# Side-chain replacements in a minibinder against a DksA/TraR zinc finger protein

The target is a DksA/TraR C4-type zinc finger domain-containing protein from Candidatus Daviesbacteria, possibly just one domain of it. Its binding site is largely helical and mixes charged and nonpolar side chains. The binder has 68 residues and presents two helices to this surface.

Target sequence: MNKNFFAKIQDLLLKKEKRVEEEIKAVEEDDPVMSDALAEATEPGTDSWKTDAHTQLAAMKQNLTDLLGRIKKALVSLQTGKYGKCETCGRAIEPARLKLMPETLICMSCSKKKSK

Starting binder: DDYEKEIEKAMKLIFILERRRHPVIMTMKKNSKSMSPEEREKLISIANMIFKMLDAVERFISSLAAKQ

Modelled complex:
């Protein structure tokens, strides 16, 4: 991998970090448990949709938070010269995986072991 | 080859899906006062569907890697 590839990866990661941070803020502000505006839009007797919305928004927030953590770790890896090495086995992460998910920290082999 | 083409298609799809997810989520914030409960429920459902599609694309890529 060359310096041009790492520069492209860093740019992708920084842009993705910004988008994900904005999305987390929006999801937190729209959670019906935490947002008066969404609660005000609720009709009497429709509390099930409000509970469903909270559950879905909480899941979205968790997904985005996990993704942000991986992005930040990948950015540190670029700065320390360790980018592209699997955290579990230390082997090189597949270039196709890095191009697709620059925030990935584990190779396909180790990823399969963790996900059933 | 065909493997490389499938990876490229999946990359493009992820970029499209993430770019479509962003405005849906931001719309929920921007229009919170003027939005009916039905409109908000649709936006949340659309966003959730995009998260599921992204997960499916990731699983697809994993299956391609397993064939090597």
């Amino acid at each position: 991998m060359n310096k041009n590839f790492f520069a492209k990866i860093q740019d992708l990661l920084l842009k993705k970090e910004k988008r994900v941070e904005e999305e987390i803020k929006a999801v937190e502000e729209d959670d019906p448990v935490m947002s008066d505006a969404l609660a005000e839009a609720t009709e009497p007797g429709t509390d099930s949709w409000k509970t469903d919305a909270h559950t879905q928004l909480a899941a979205m927030k968790q997904n985005l938070t996990d993704l942000l953590g991986r992005i930040k770790k990948a950015l540190v890896s670029l700065q320390t010269g360790k980018y592209g090495k699997c955290e579990t086995c230390g082997r090189a992460i597949e270039p196709a995986r890095l191009k697709l998910m620059p925030e990935t920290l584990i190779c396909m082999s180790c990823s399969k072991k963790k996900s059933k | 080859d065909d493997y490389e083409k499938e990876i490229e298609k999946a990359m493009k799809l992820i970029f499209i899906l993430e770019r479509r997810r962003h405005p849906v989520i931001m719309t929920m914030k921007k229009n919170s006062k003027s939005m009916s409960p039905e409109e908000r429920e649709k936006l949340i459902s659309i966003a959730n569907m995009i998260f599921k599609m992204l997960d499916a694309v990731e699983r697809f890529i994993s299956s391609l890697a397993a064939k090597q």

Binder helix 1 initially meets target residues from K16 to D30, along with L100. Helix 2 meets target D30, the stretch from W49 to L64, and M108 and K112. Each mutant is made from, and compared with, the current lead, the best design so far. Structures and binding effects alike are computed, not measured.

## Mutant 1: R40A

The R40A variant is predicted to bind about as tightly as the starting design. Binder R40, in helix 2, forms a salt bridge with target D30, whereas alanine makes no lasting contact. New packing elsewhere, including binder E41 against target W49, may offset the loss. The lead keeps R40.

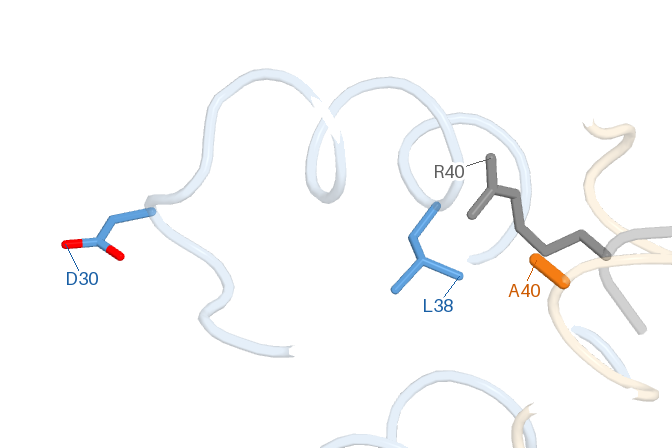
R40A near target D30 and L38, with the old side chain gray, the new one orange and target residues blue. Each close-up shows one of several predicted models, with close polar atoms joined by dashes; a bond that most other predictions lack is treated as absent in the text.

## Mutant 2: A10E/I14V/E18Y/F51I

Predicted affinity following A10E/I14V/E18Y/F51I decreases sharply. In binder helix 1, A10 and I14 have no persistent partners, but E18 pairs with target K16. In helix 2, F51 rests against target M60, N63 and L64. The mutant cannot be placed reliably on the target. Losing the charge pair and the ring is a plausible cause, although the four replacements are not separated here. None is kept.

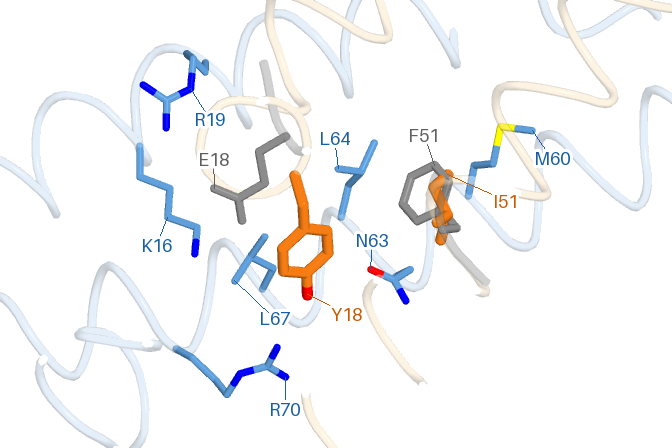
E18Y and F51I, superimposed on the earlier design's pose, near target K16, R19, M60, N63 and L64.

## Mutant 3: R21T/M26K/M28H/N48L

The R21T/M26K/M28H/N48L replacements greatly reduce predicted affinity. Binder R21, in helix 1, forms a salt bridge with target E23, while nearby M26 and M28 touch target E22 and D30, respectively. Binder N48, in helix 2, meets target M60. Threonine cannot supply arginine's charge, but with four changes and no dependable bound structure, the cause remains open. The lead is unchanged.

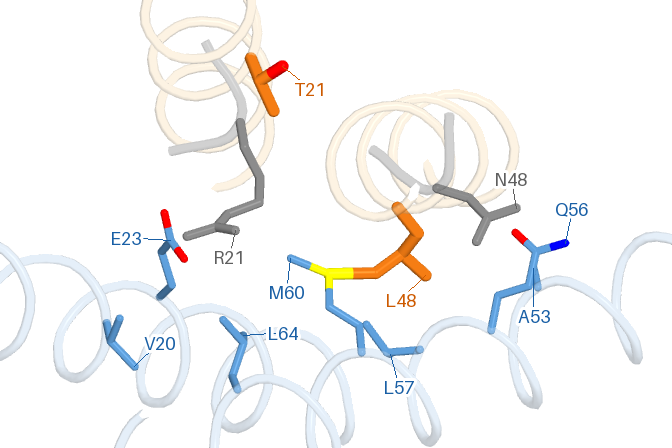
N48L and R21T among target E23, Q56, L57 and M60.

## Mutant 4: M28K

Introduced alone, M28K is a large setback for predicted binding. Binder M28, in helix 1, lies against target D30, so lysine might seem a natural partner, yet no well-defined complex emerges. One inference is that this position needs methionine's nonpolar bulk and tolerates a partly buried charge poorly. M28 stays.

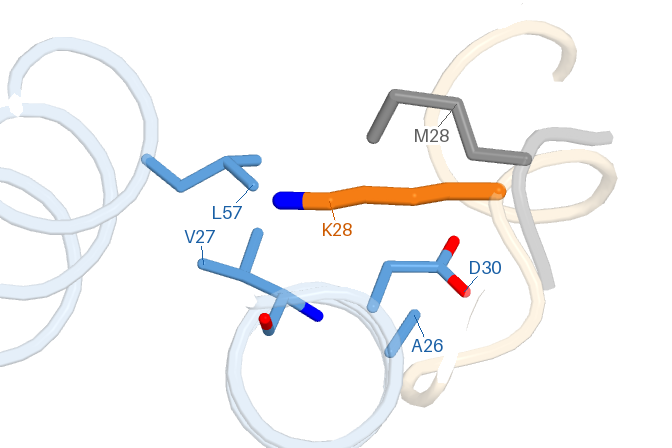
M28K, overlaid on the earlier design's pose, beside target A26, V27, D30 and L57.

## Mutant 5: M11I

Binding of M11I is expected to be worse than that of the current lead. Binder M11, in helix 1, contacts target L100, whereas the mutant's placement is uncertain. Isoleucine is also hydrophobic, but it branches near the backbone and may lack the necessary reach or flexibility. It is not adopted.

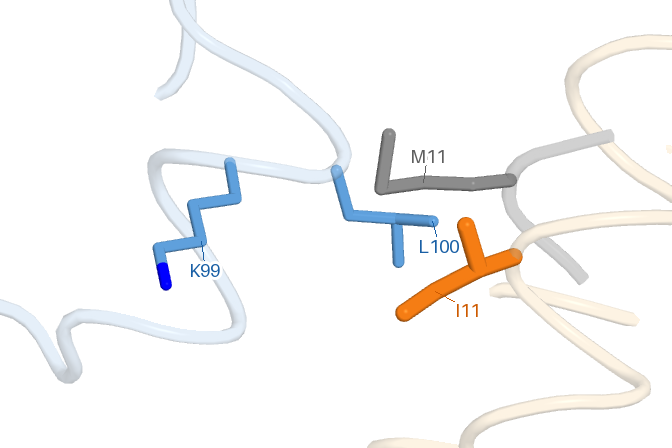
M11I beside target K99 and L100.

## Mutant 6: S32R

The S32R variant is predicted to bind more tightly than the current lead. Binder S32, in helix 1, only grazes target D30. The longer, positive arginine lies against that aspartate and forms a salt bridge, which probably contributes to the gain. Binder R40 also acquires a hydrogen bond to the backbone of target D30, and binder M26 reaches target E23. This mutant becomes the lead.

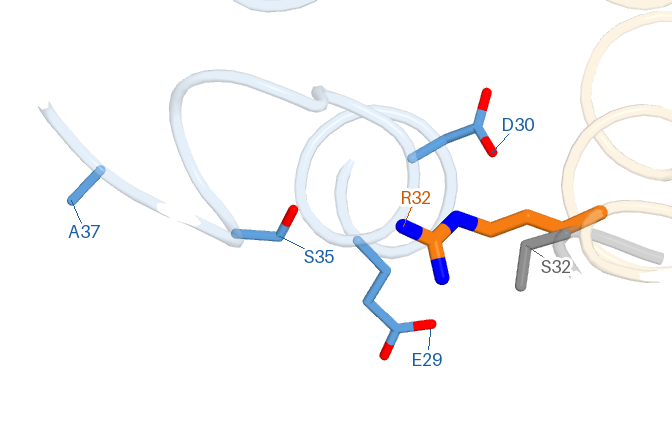
S32R with target E29, D30, S35 and A37.

## Mutant 7: K29Y

Modelled affinity following K29Y is roughly maintained. In this lead, binder K29 in helix 1 touches target A26. Tyrosine preserves that contact and adds packing and a hydrogen bond with target E29. However, the salt bridge from binder R32 to target D30 disappears, so gains and losses may cancel. The S32R design remains the lead.

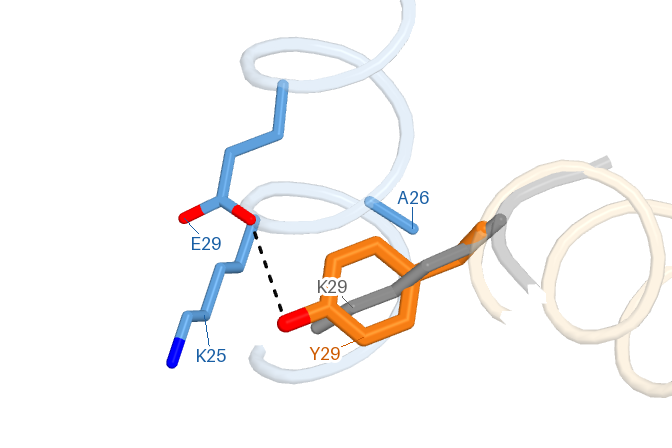
K29Y facing target K25, A26 and E29.

## Mutant 8: A65I

The A65I replacement reduces predicted affinity. Near the end of helix 2, binder A65 fits against target M108 and K112. Isoleucine retains the first contact but trades the second for target A96. Its bulk may nudge the binder out of position, since binder K12 leaves target L100 and binder E41 approaches the similarly charged target D52. Alanine is retained.

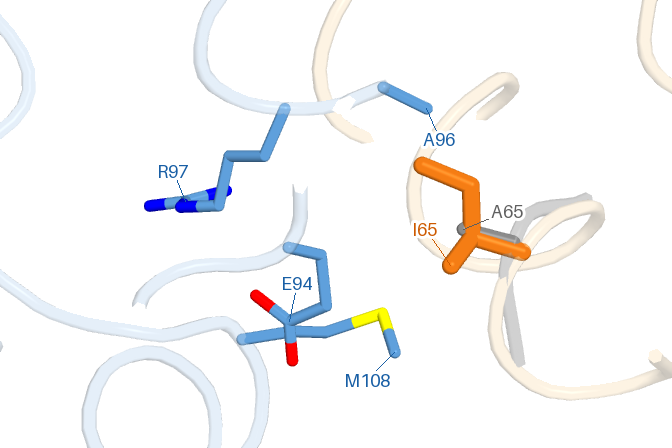
A65I near target A96, R97 and M108, with the old binder superimposed on the new pose.

## Mutant 9: I25L/E41M/I61V/S62D

Introduced together, I25L/E41M/I61V/S62D improve predicted binding. In helix 1, binder L25 keeps isoleucine's contact with target E23 and adds V27. In helix 2, binder M41 covers target W49, D52 and A53, where glutamate met only W49, and it removes a negative charge near the aspartate. Binder V61 touches target M108 as isoleucine did. Binder D62 hydrogen-bonds to target S111, which serine merely brushed.

The salt bridge from binder R32 to target D30 is lost. No single replacement can be credited with the gain, and all four enter the lead.

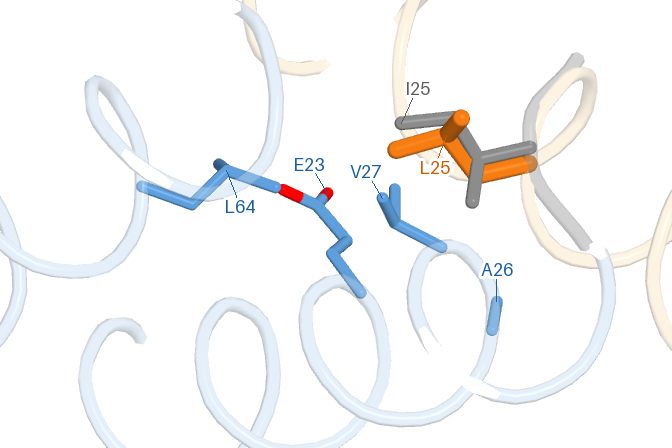
I25L among target E23, A26, V27 and L64.

## Mutant 10: M11E

Binding of M11E is expected to roughly equal that of the current lead. Binder M11 now nestles against target R97, L100 and M101. Glutamate keeps the leucine contact and forms a salt bridge with target K99, perhaps compensating for lost packing. Taken with M11I, this suggests that an unbranched, flexible chain matters more here than hydrophobicity. The lead keeps methionine.

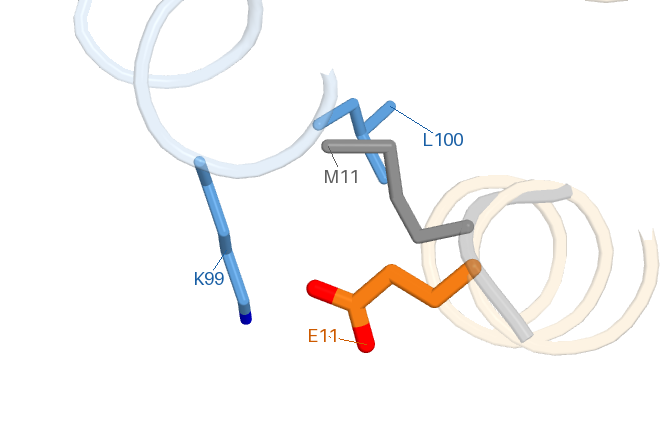
M11E beside target K99 and L100, with the old binder overlaid on the new pose.

## Mutant 11: E18F

The E18F variant is predicted to bind far less tightly than the current lead. Binder E18, in helix 1, pairs with target K16 but also lies near the negative target E103. Phenylalanine removes both attraction and repulsion, and no reliable binding arrangement results. The salt bridge appears to matter more, consistent with the earlier mutant containing E18Y. E18 stays.

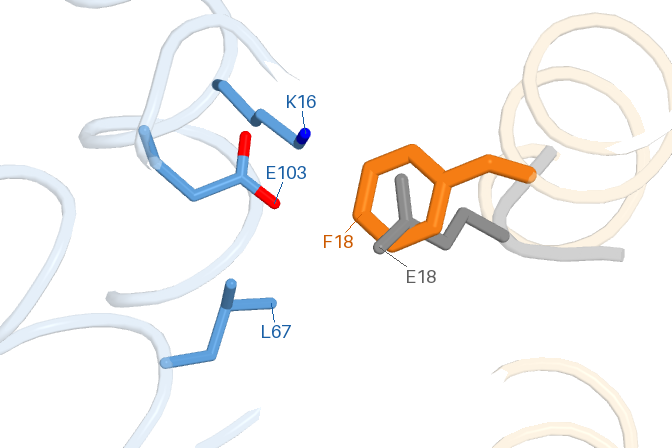
E18F with target K16, L67 and E103.

## Mutant 12: K29Y

Predicted affinity following K29Y, now in the lead carrying I25L/E41M/I61V/S62D, increases. Here binder K29 touches target A26 and forms a salt bridge with target E29. Tyrosine instead spreads across target K25, A26 and E29, suggesting that a broad ring suits this helical surface. Binder R32 moves from target D30 to E29, and binder R40 gains contact with target L38.

Unlike in mutant 7, binder R32 has no salt bridge to lose, which may explain the different result. K29Y is carried forward.

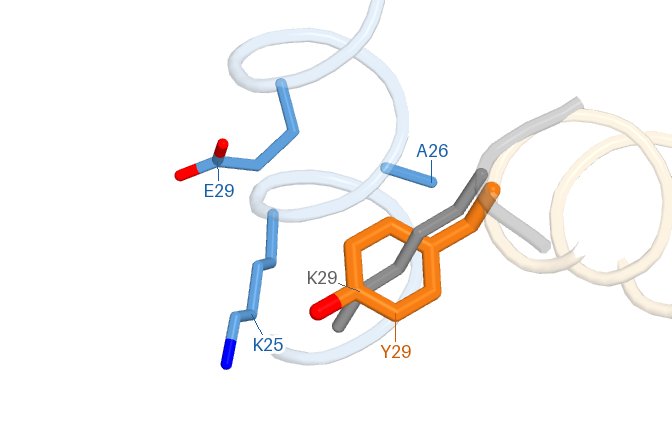
K29Y alongside target K25, A26 and E29.

## Mutant 13: R19L/P37F/V61Y/D62N

The R19L/P37F/V61Y/D62N replacements strongly reduce predicted affinity. In helix 1, binder L19 removes a positive charge near target R19 but finds no stable partner. In helix 2, binder F37 adds target M34 and A53 to proline's contact with W49. Binder Y61 reaches target M108, which valine no longer touches consistently. Binder N62 lies against target M108 and K112, giving up aspartate's hydrogen bond to S111 and contact with S115.

The whole binder shifts, possibly to accommodate the new rings, but individual effects cannot be assigned. The lead is unchanged.

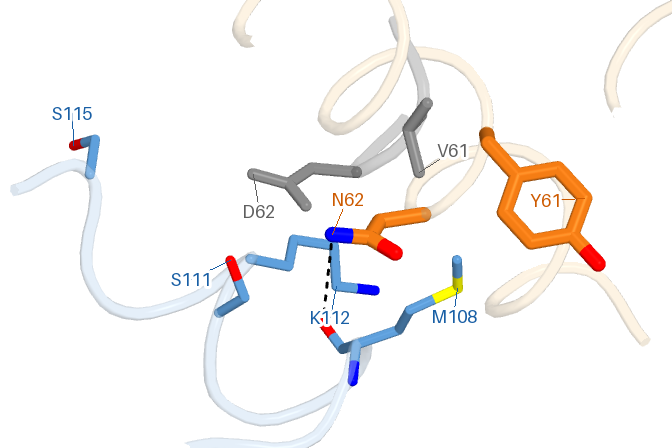
D62N and V61Y near target M108, S111, K112 and S115.

## Mutant 14: M41Y

Introduced into this binder, M41Y is a major setback for computed binding. In helix 2, tyrosine preserves methionine's contacts with target W49, D52 and A53, reaches Q56 and hydrogen-bonds to D52. These local contacts do not explain the decline. The rigid ring may disturb the wider fit, as binder M28 and R40 lose interactions with target D30 and binder Y29 leaves target E29. M41 is retained.

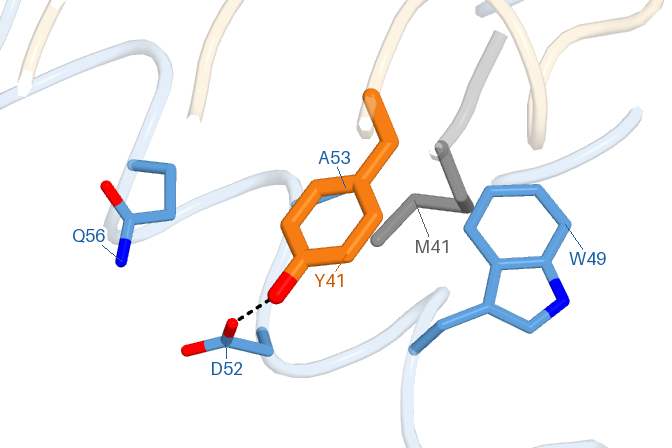
M41Y among target W49, D52, A53 and Q56.

## Mutant 15: S45N

Binding of S45N is expected to be about equal to that of the current lead. Binder S45, in helix 2, scarcely reaches target Q56, while asparagine hydrogen-bonds to it. Such a bond may gain little because it replaces bonds to water. Serine stays.

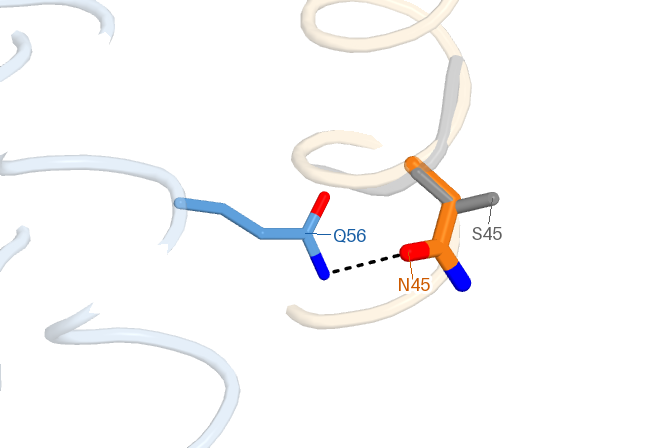
S45N beside target Q56.

## Mutant 16: F51I

The F51I variant is predicted to bind less tightly than the current lead. Binder F51, in helix 2, spans target M60, N63 and L64. The smaller isoleucine misses the leucine, suggesting that this largely nonpolar patch needs the ring's reach. Contacts in binder helix 1 also rearrange. The lead keeps F51.

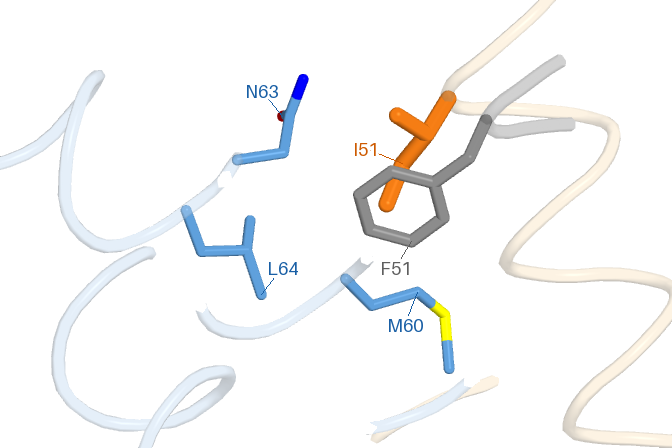
F51I against target M60, N63 and L64.

## The final design: I25L/K29Y/S32R/E41M/I61V/S62D

The best design is mutant 12, which is predicted to bind far better than the starting binder and has a confidently modelled interface.

Final binder: DDYEKEIEKAMKLIFILERRRHPVLMTMYKNRKSMSPEERMKLISIANMIFKMLDAVERFVDSLAAKQ

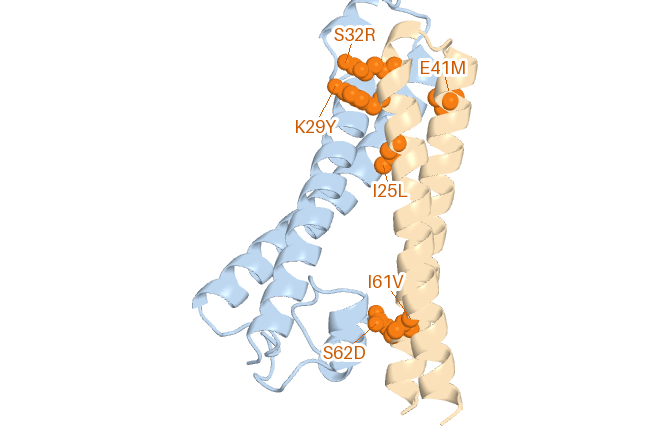
The final complex, with the target pale blue, the binder pale orange and side chains that differ from the start as orange spheres.

## What this target wants from a binder

In binder helix 1, the predictions favor a flexible, unbranched residue at 11, glutamate at 18 opposite target K16, and methionine at 28. Arginine at 32 suits the acidic target E29 and D30, while tyrosine at 29 helps in one of the two backgrounds tried. Binder R21 and H22 engage target E23, although neither is tested alone.

In helix 2, they favor phenylalanine at 51 over target M60 and L64, and a small residue at 65. Methionine at 41 and aspartate at 62 are supported as part of a group with binder L25 and V61.

The predictions argue against aromatic rings at binder positions 18 and 41, lysine at 28, and isoleucine at 11, 51 or 65. An extra hydrogen bond is not enough by itself: the favored side chains fit their own patch while leaving the rest of the interface largely intact.